The target is a DUF192 domain-containing protein from Candidatus Pacearchaeota: MGLNAELFIDDKSVVIKDIKKMNGLWKGKGLMFASKDKADALLFEFSTDVNRTISSIFCPPFLGVWLSEDNKVIDYKIISPGKFSISSPRPFRKLIEVPLNSKYSDVIEFVLERGKV

The starting binder is a nanobody: QVQLVESGGGLVQAGGSLRLSCAASGSTSGFISMGWYRQAPGKQRELVATIYIGDSTMYADSVKGRFTISRDNAKNTVYLQMNSLKPEDTAVYYCRHFLERRGSTLSYWGQGTQVTVSS

This is the structural model for those sequences.
């Protein structure tokens, strides 16, 4: 059972369905070993702004969305499998990993349409 | 400025195949993705397939296993190979291209091509 979350860019929003909130047990597993077609989106929250890199080793392809504490999009990237280190241009508070599957096509398009801020 | 030209639509019997093409004229630097969408009469436009930078793909569940999206970099063209066509695949098919330019994302649509699958 997943959560729904609302993502804001400027004055527009989209609801992300079936999102799994990764509690304080975030350990870099993320979408590792997830099924491309069945994976749910993941939300990672940190207690402070961080400069952490992420990896797509053993992950299906996904859209990474880096967010501020108030859910403002800092950056996004389409991430291919097998990348060792992907970074945000600035510190961030939250990260959403959105699998590139049909369940999330409207979310992916929403993020792409708004561009980077 | 980018313009997208679709081709390859037409009338085909159920079980048949068609190959759609979407050729981009103009600079395609900053490529993020190219997707195929379709709209049947009385229905909302829906995503069919997308190919992303890095060659990852995504397919709607209704076409998975029957349709294949591919890209020819030399021709700046994206293809949709449609096999085992069914009457419910009848729709106007549109291509859509996302490009990044100077920190902004730009999106372009083609004019659409009709695909009609007779039973």
């Amino acid at each position: 059972m997943g959560l729904n979350a609302e993502l804001f860019i400027d004055d527009k929003s989209v609801v992300i369905k079936d999102i799994k909130k990764m509690n304080g047990l975030w350990k870099g597993k993320g979408l590792m070993f997830a099924s491309k077609d069945k994976a749910d989106a993941l939300l990672f929250e940190f207690s402070t702004d961080v400069n952490r890199t992420i990896s797509s080793i053993f992950c299906p392809p996904f859209l990474g969305v880096w967010l501020s504490e108030d859910n403002k999009v800092i950056d996004y990237k389409i991430i291919s499998p097998g990348k060792f280190s992907i970074s945000s241009p600035r510190p961030f508070r939250k990260l959403i990993e959105v699998p590139l599957n049909s369940k999330y096509s409207d979310v992916i398009e929403f993020v792409l349409e708004r561009g980077k801020v | 400025q980018v313009q997208l030209v679709e081709s390859g639509g037409g009338l085909v019997q159920a079980g048949g195949s068609l190959r759609l093409s979407c050729a981009a004229s103009g600079s395609t630097s900053g490529f993020i993705s190219m997707g195929w969408y379709r709209q049947a009469p009385g229905k909302q436009r829906e995503l069919v397939a997308t190919i992303y930078i890095g060659d990852s793909t995504m397919y709607a569940d209704s076409v998975k296993g029957r349709f294949t999206i591919s890209r020819d970099n030399a021709k700046n063209t994206v293809y949709l190979q449609m096999n085992s066509l069914k009457p419910e695949d009848t729709a106007v098919y549109y291509c859509r291209h996302f490009l990044e330019r100077r920190g902004s994302t730009l999106s372009y649509w083609g004019q659409g091509t009709q695909v009609t699958v007779s039973s």

The site has a hydrophobic patch, formed by target Ile78, Leu100, Ile108 and Leu112, and an acidic helix face carrying Glu109 and Glu113. The nanobody's CDR2 loop covers much of the patch, while CDR3 meets the helix. Residues are numbered sequentially along each chain, without an antibody scheme. All structures and binding effects here are computed predictions, and experiments might show something different. Each design is compared with the baseline, the best binder so far.

The first design mutates phenylalanine 98 to arginine in CDR3, and the predicted effect is neutral. Phe98 rests against target Leu112 and Glu113, whereas arginine keeps Leu112 and forms salt bridges with Glu109 and Glu113. Binder Glu100 loses its bridge to target Lys116, which may cancel the gain. Phe98 stays.

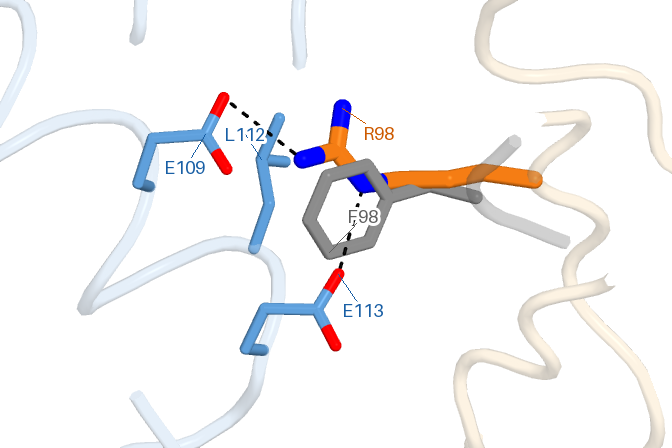
Phenylalanine 98 to arginine, with the old side chain gray, the new one orange, and target Glu109, Leu112 and Glu113 blue. In every panel, a dashed line is a polar contact in that particular model; the text counts only contacts that most of the models share.

Mutating isoleucine 53 to glutamate, methionine 58 to isoleucine and leucine 106 to glycine is predicted to stabilize the complex. In CDR2, position 53 eases off target Ile78, and Ile58 keeps target Leu100, Asn101 and Ser102 but gives up Ser105 and Ile108. Position 106 has no steady contact either way, but neighboring Thr105 gains a hydrogen bond to the target Leu112 backbone. Glycine may let CDR3 settle closer, though no mutation is isolated. All three enter the baseline.

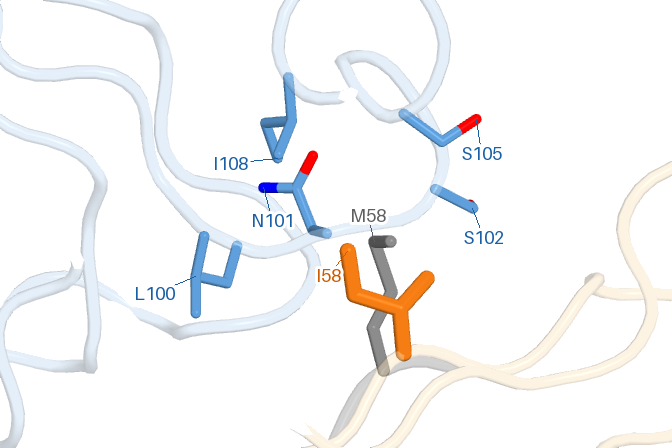
Methionine 58 to isoleucine, beside target Leu100, Asn101, Ser102, Ser105 and Ile108.

With serine 33 to glycine, threonine 57 to valine and serine 104 to arginine, the predicted effect is strongly negative. Position 57 loses its backbone hydrogen bond to target Lys36, and the serines' light contacts with target Leu112 and Lys116 disappear. The nanobody shifts, taking its Ile32 and Tyr52 off parts of the hydrophobic patch.

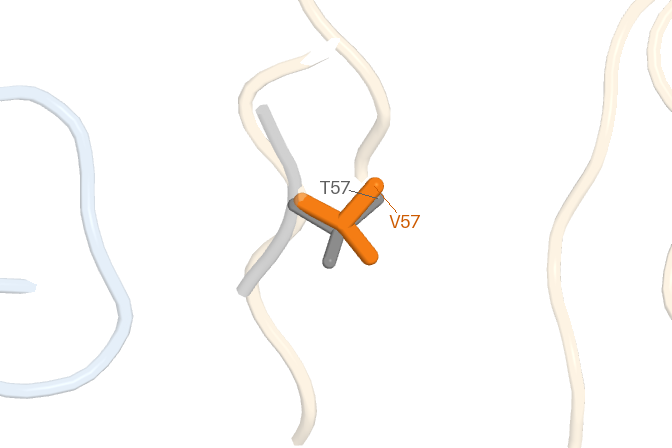
Threonine 57 to valine, with the old binder overlaid on the new pose.

Serine 33 to glycine alone is predicted to destabilize the complex greatly. This CDR1 serine only grazes target Leu112, yet without it the nanobody cannot be placed reliably. So slight a contact does not explain the result.

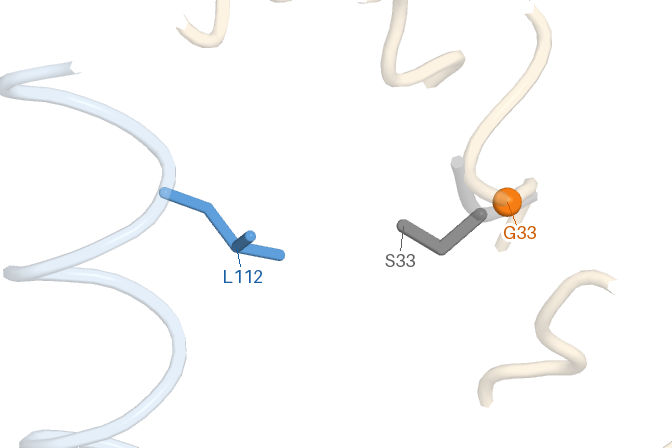
Serine 33 to glycine, overlaid on the earlier pose near target Leu112.

The next design combines serine 29 to aspartate, serine 33 to glycine, glutamate 100 to arginine and serine 104 to arginine. Its predicted effect is positive. Position 100 trades a salt bridge with target Lys116 for a hydrogen bond to the Tyr76 backbone and packing against Val117, both suited to a long side chain tipped with hydrogen-bond donors. Binder Arg104 brushes target Gly115, while positions 29 and 33 make no lasting contact. Binder Tyr52 also reaches target Leu112, and binder Ser107 bonds to target Glu113. All four mutations are carried forward, including the glycine that fares badly alone, so its effect appears to depend on context.

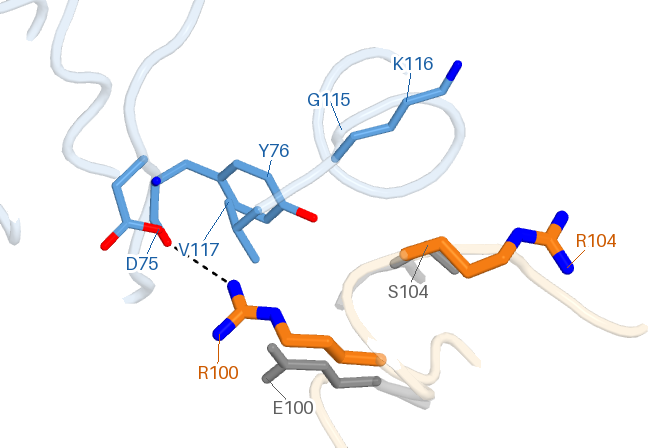
Glutamate 100 to arginine and serine 104 to arginine, near target Tyr76, Gly115, Lys116 and Val117.

Together, glycine 33 to serine, tyrosine 52 to phenylalanine and arginine 100 to glutamate are predicted to destabilize the complex. Ser33 again skims target Leu112, but the ring at 52 leaves it. Position 100 loses target Tyr76 and Val117, and binder Ser107 releases target Glu113, undoing much of the previous gain in contacts.

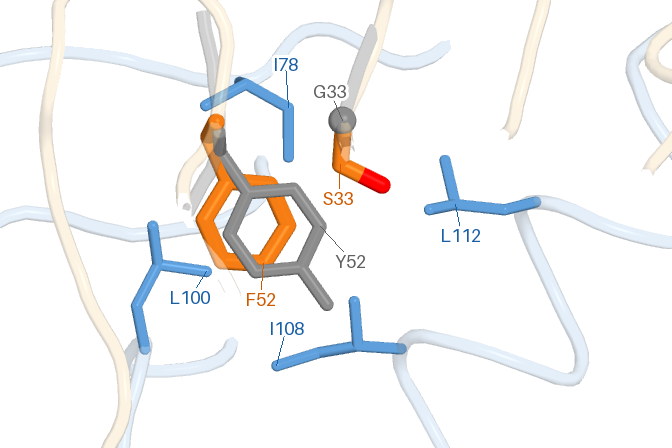
Tyrosine 52 to phenylalanine and glycine 33 to serine, with target Ile78, Leu100, Ile108 and Leu112.

Arginine 96 to lysine leaves predicted stability about the same. This CDR3 arginine bridges target Glu109 and Glu113, while lysine reaches only Glu113. A positive charge may matter more here than its exact shape. The baseline keeps Arg96.

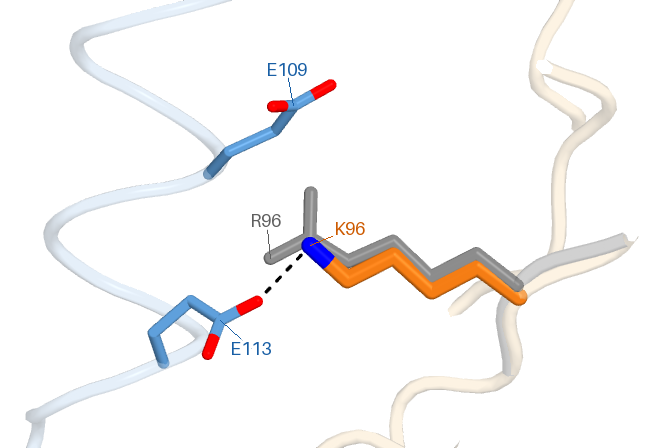
Arginine 96 to lysine, facing target Glu109 and Glu113.

In CDR2, glycine 54 to histidine, isoleucine 58 to alanine and tyrosine 59 to leucine have a strongly negative predicted effect. Positions 54 and 59 remain at the fringe of the interface. Ala58 retains target Asn101 but loses Leu100 and Ser102, so the missing hydrophobic bulk is a plausible cause.

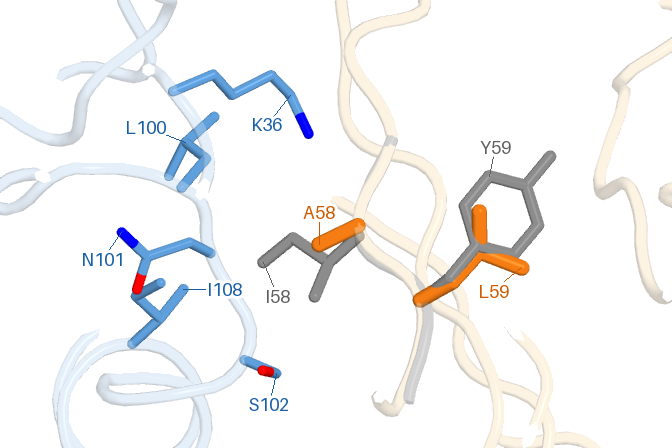
Isoleucine 58 to alanine and tyrosine 59 to leucine, near target Leu100, Asn101 and Ser102.

A design with aspartate 29 to serine, glutamate 53 to valine, serine 56 to threonine and threonine 105 to isoleucine is predicted to destabilize the complex. Position 29 stays out of contact, and Val53 and Thr56 add packing against target Ile78 and Leu100, respectively. Ile105 lies against target Tyr76 and Leu112 but lacks threonine's hydrogen bond to Tyr76 and its backbone bond to Gly115. The added packing apparently does not repay the lost polar contacts.

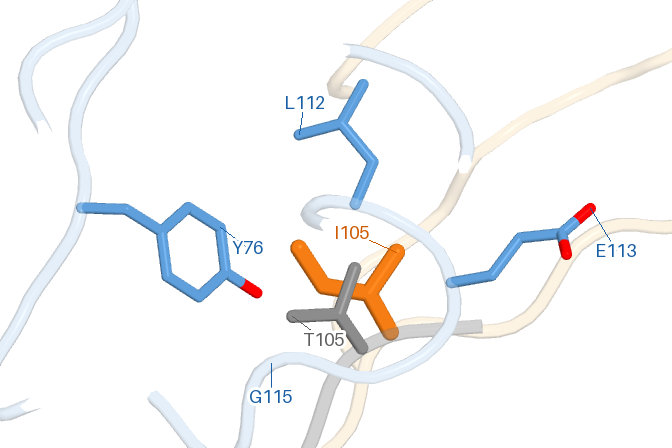
Threonine 105 to isoleucine, among target Tyr76, Leu112, Glu113 and Gly115.

For tyrosine 52 to lysine, the predicted effect is strongly negative. The tyrosine ring spans target Ile78, Leu100, Ile108 and Leu112, and with lysine no dependable binding arrangement emerges. A flexible, charged chain is probably a poor cover for this nonpolar surface.

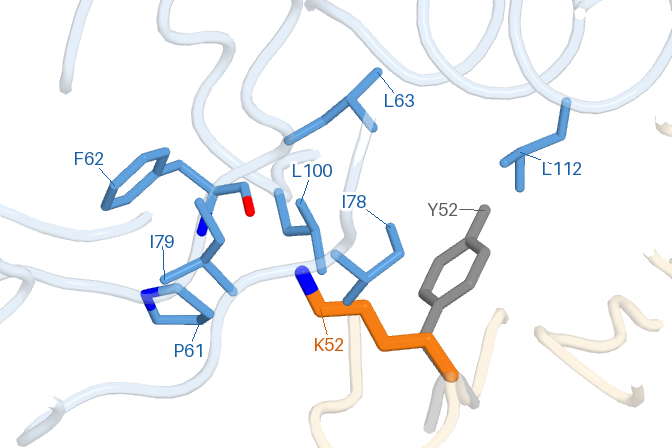
Tyrosine 52 to lysine, overlaid on the earlier pose near target Pro61, Ile78, Leu100 and Leu112.

Mutating arginine 96 to lysine, arginine 100 to methionine and threonine 105 to phenylalanine is predicted to destabilize the complex severely. Lys96 holds both salt bridges here. Met100 loses the bond to the target Tyr76 backbone, and Phe105 replaces hydrogen bonds to target Tyr76 and Gly115 with broad packing. Since Lys96 alone is neutral, suspicion falls on the other two mutations.

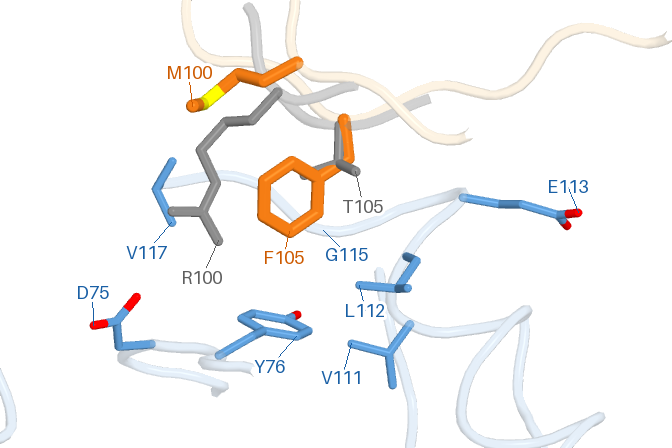
Threonine 105 to phenylalanine and arginine 100 to methionine, with target Tyr76, Leu112, Gly115 and Val117.

Isoleucine 32 to serine, tyrosine 59 to phenylalanine, glycine 106 to aspartate and serine 107 to glycine give a negative predicted effect. The small, polar Ser32 no longer reaches target Leu112, Asp106 loses glycine's light touch on the helix, and Gly107 drops the hydrogen bonds to target Glu113. Position 59 changes little. Any of these losses could contribute.

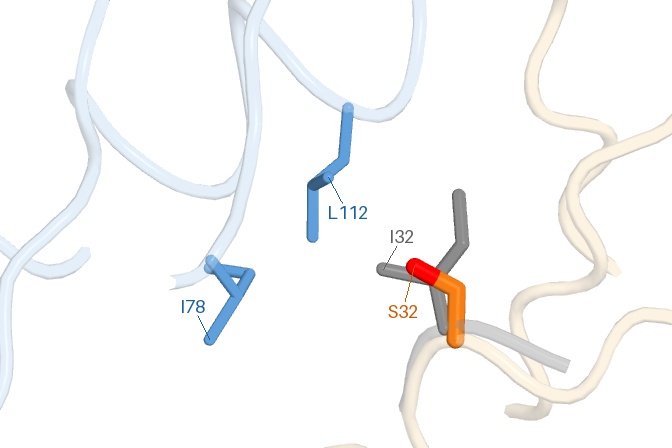
Isoleucine 32 to serine, near target Ile78 and Leu112.

Combining tyrosine 52 to phenylalanine, arginine 100 to glutamate and glycine 106 to leucine is predicted to destabilize the complex. The nanobody moves, Phe52 keeps only target Leu100, and Glu100 finds no partner. Binder Leu106 picks up target Val117, but hydrogen bonds to target Lys36 and Ser102 are lost.

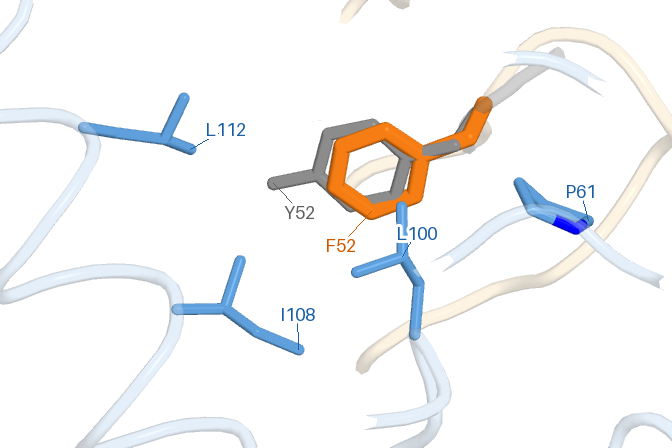
Tyrosine 52 to phenylalanine, with the old binder overlaid on the new pose near target Pro61, Leu100, Ile108 and Leu112.

Another design mutates glutamate 53 to isoleucine, leucine 99 to glycine, arginine 100 to glutamate and glycine 106 to leucine. The predicted effect is strongly negative. In a displaced pose, Ile53 meets target Ser80 and Pro81, while none of the mutated CDR3 residues holds the target. Binder Ile32 slides from target Leu112 to Ile78, which binder Tyr52 vacates.

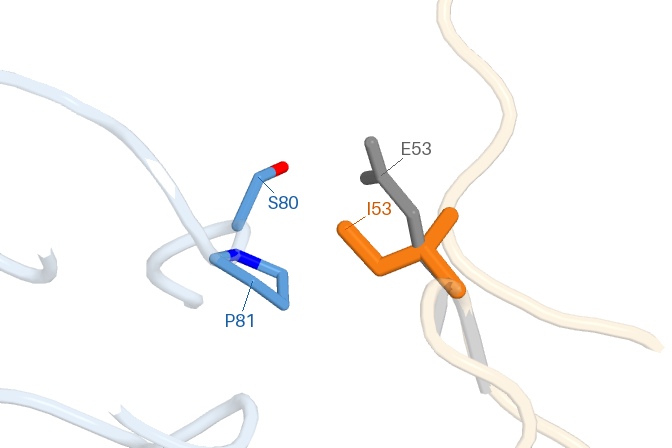
Glutamate 53 to isoleucine, with the old binder overlaid on the new pose beside target Ser80 and Pro81.

Tyrosine 52 to phenylalanine, glutamate 53 to isoleucine, serine 56 to alanine and arginine 100 to glutamate are predicted to destabilize the complex greatly. The pose shifts again. Ile53 rests on target Ser80 and Ala56 adds target Leu100, but Phe52 loses target Ile78 and Ile108, and position 100 leaves target Tyr76 and Val117.

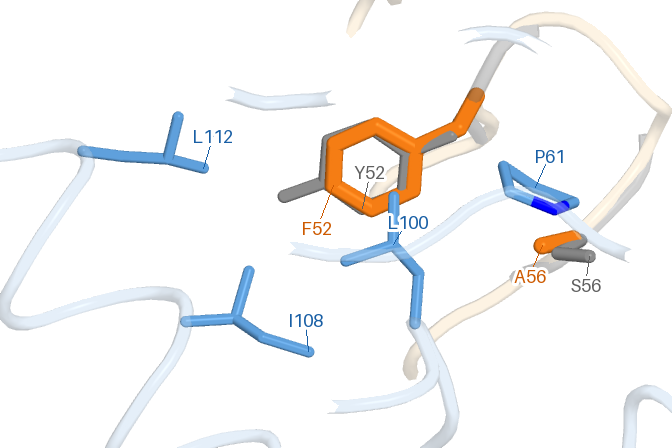
Tyrosine 52 to phenylalanine and serine 56 to alanine, with the old binder overlaid on the new pose near target Pro61, Leu100, Ile108 and Leu112.

On its own, arginine 100 to glutamate has a strongly negative predicted effect. Glutamate's side chain cannot donate the hydrogen bond to the target Tyr76 backbone, and the Val117 contact goes too. The nanobody shifts, disturbing the packing of its Ile32 and Tyr52. This mutation could therefore account for much of the harm in the earlier designs that reintroduce it, although the size of the penalty varies.

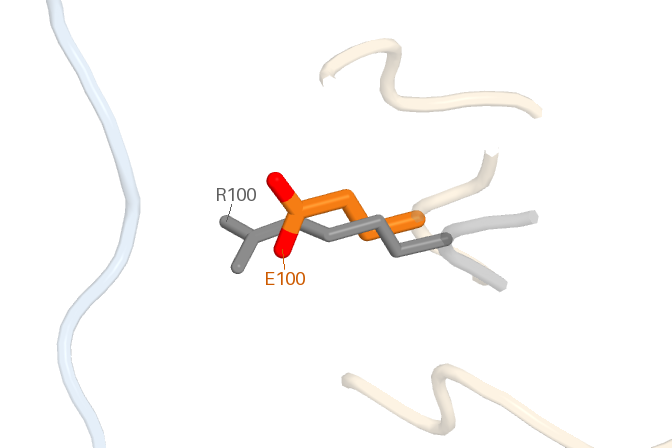
Arginine 100 to glutamate, with the old binder overlaid on the new pose.

Leucine 99 to glycine alone is predicted to stabilize the complex. Neither residue has a steady target contact, but binder Thr105 and Gly106 gain hydrogen bonds to the target Leu112 backbone. Glycine may allow CDR3 to bend into a closer fit, a benefit hidden in its earlier combination. Gly99 joins the baseline.

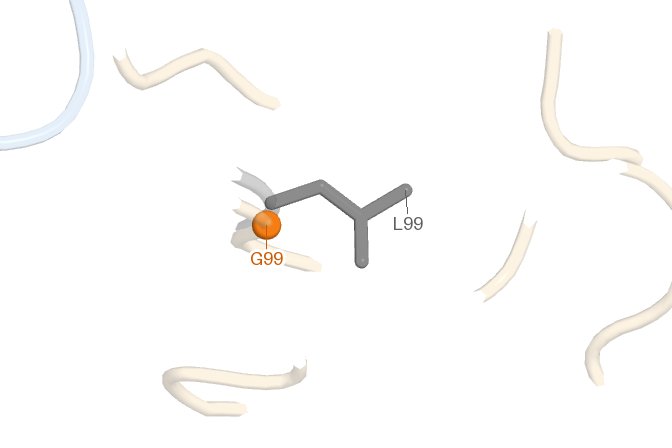
Leucine 99 to glycine in the binder's CDR3.

With tyrosine 52 to methionine, arginine 96 to histidine, glycine 103 to leucine and arginine 104 to tyrosine, the predicted effect is strongly negative. The original residues supply, respectively, cover for the hydrophobic patch, salt bridges to the helix, a backbone bond to target Val117 and packing against target Lys116. The variant's placement is too uncertain to show which change matters most.

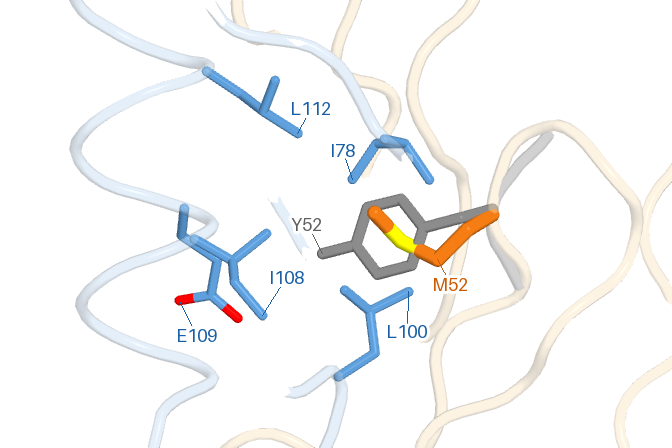
Tyrosine 52 to methionine, overlaid on the earlier pose among target Ile78, Leu100, Ile108 and Leu112.

Mutating glutamate 53 to glycine, arginine 104 to lysine and serine 107 to threonine is predicted to destabilize the complex. Gly53 loses the packing that Glu53 makes against target Ile78 in this baseline, Lys104 leaves target Lys116, and Thr107 fails to keep the hydrogen bonds to target Glu113. Even chemically similar replacements need not preserve a contact.

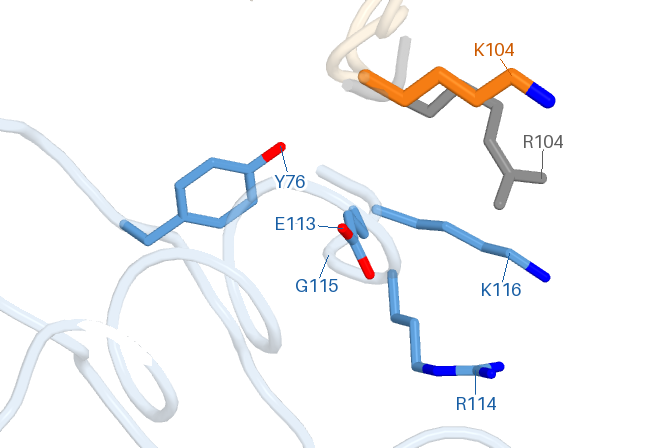
Arginine 104 to lysine, near target Tyr76, Glu113, Gly115 and Lys116.

The best design overall is the baseline that gains Gly99: QVQLVESGGGLVQAGGSLRLSCAASGSTDGFIGMGWYRQAPGKQRELVATIYEGDSTIYADSVKGRFTISRDNAKNTVYLQMNSLKPEDTAVYYCRHFGRRRGRTGSYWGQGTQVTVSS

It carries Asp29, Gly33, Glu53, Ile58, Gly99, Arg100, Arg104 and Gly106. Its complex is predicted to be far more stable than the starting one, and its interface is modelled with confidence.

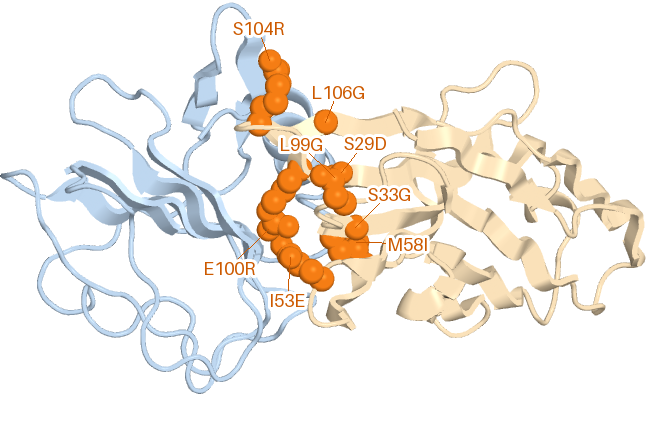
The final complex, with the target pale blue, the binder pale orange and the mutated side chains as orange spheres.

Against this target, the predictions favor tyrosine at binder position 52 over the hydrophobic patch, flanked by substantial nonpolar side chains at 32 and 58. They favor keeping a positive charge at 96 opposite target Glu109 and Glu113. In CDR3, they favor small hydroxyl-bearing residues, Thr105 for target Tyr76 and Ser107 for target Glu113, along with glycine at 99 and perhaps 106. Arginine is strongly preferred to glutamate at 100, although it is not among the final model's steady contacts. Binder Tyr37, Thr57, Asp61 and Lys64 add polar links to target Glu109, Lys36, Ser102 and Asp37, respectively. The predictions argue against lysine at 52 and glutamate at 100 and, less directly, against shrinking 32 or 58 or trading the hydrogen bonds at 105 for hydrophobic bulk.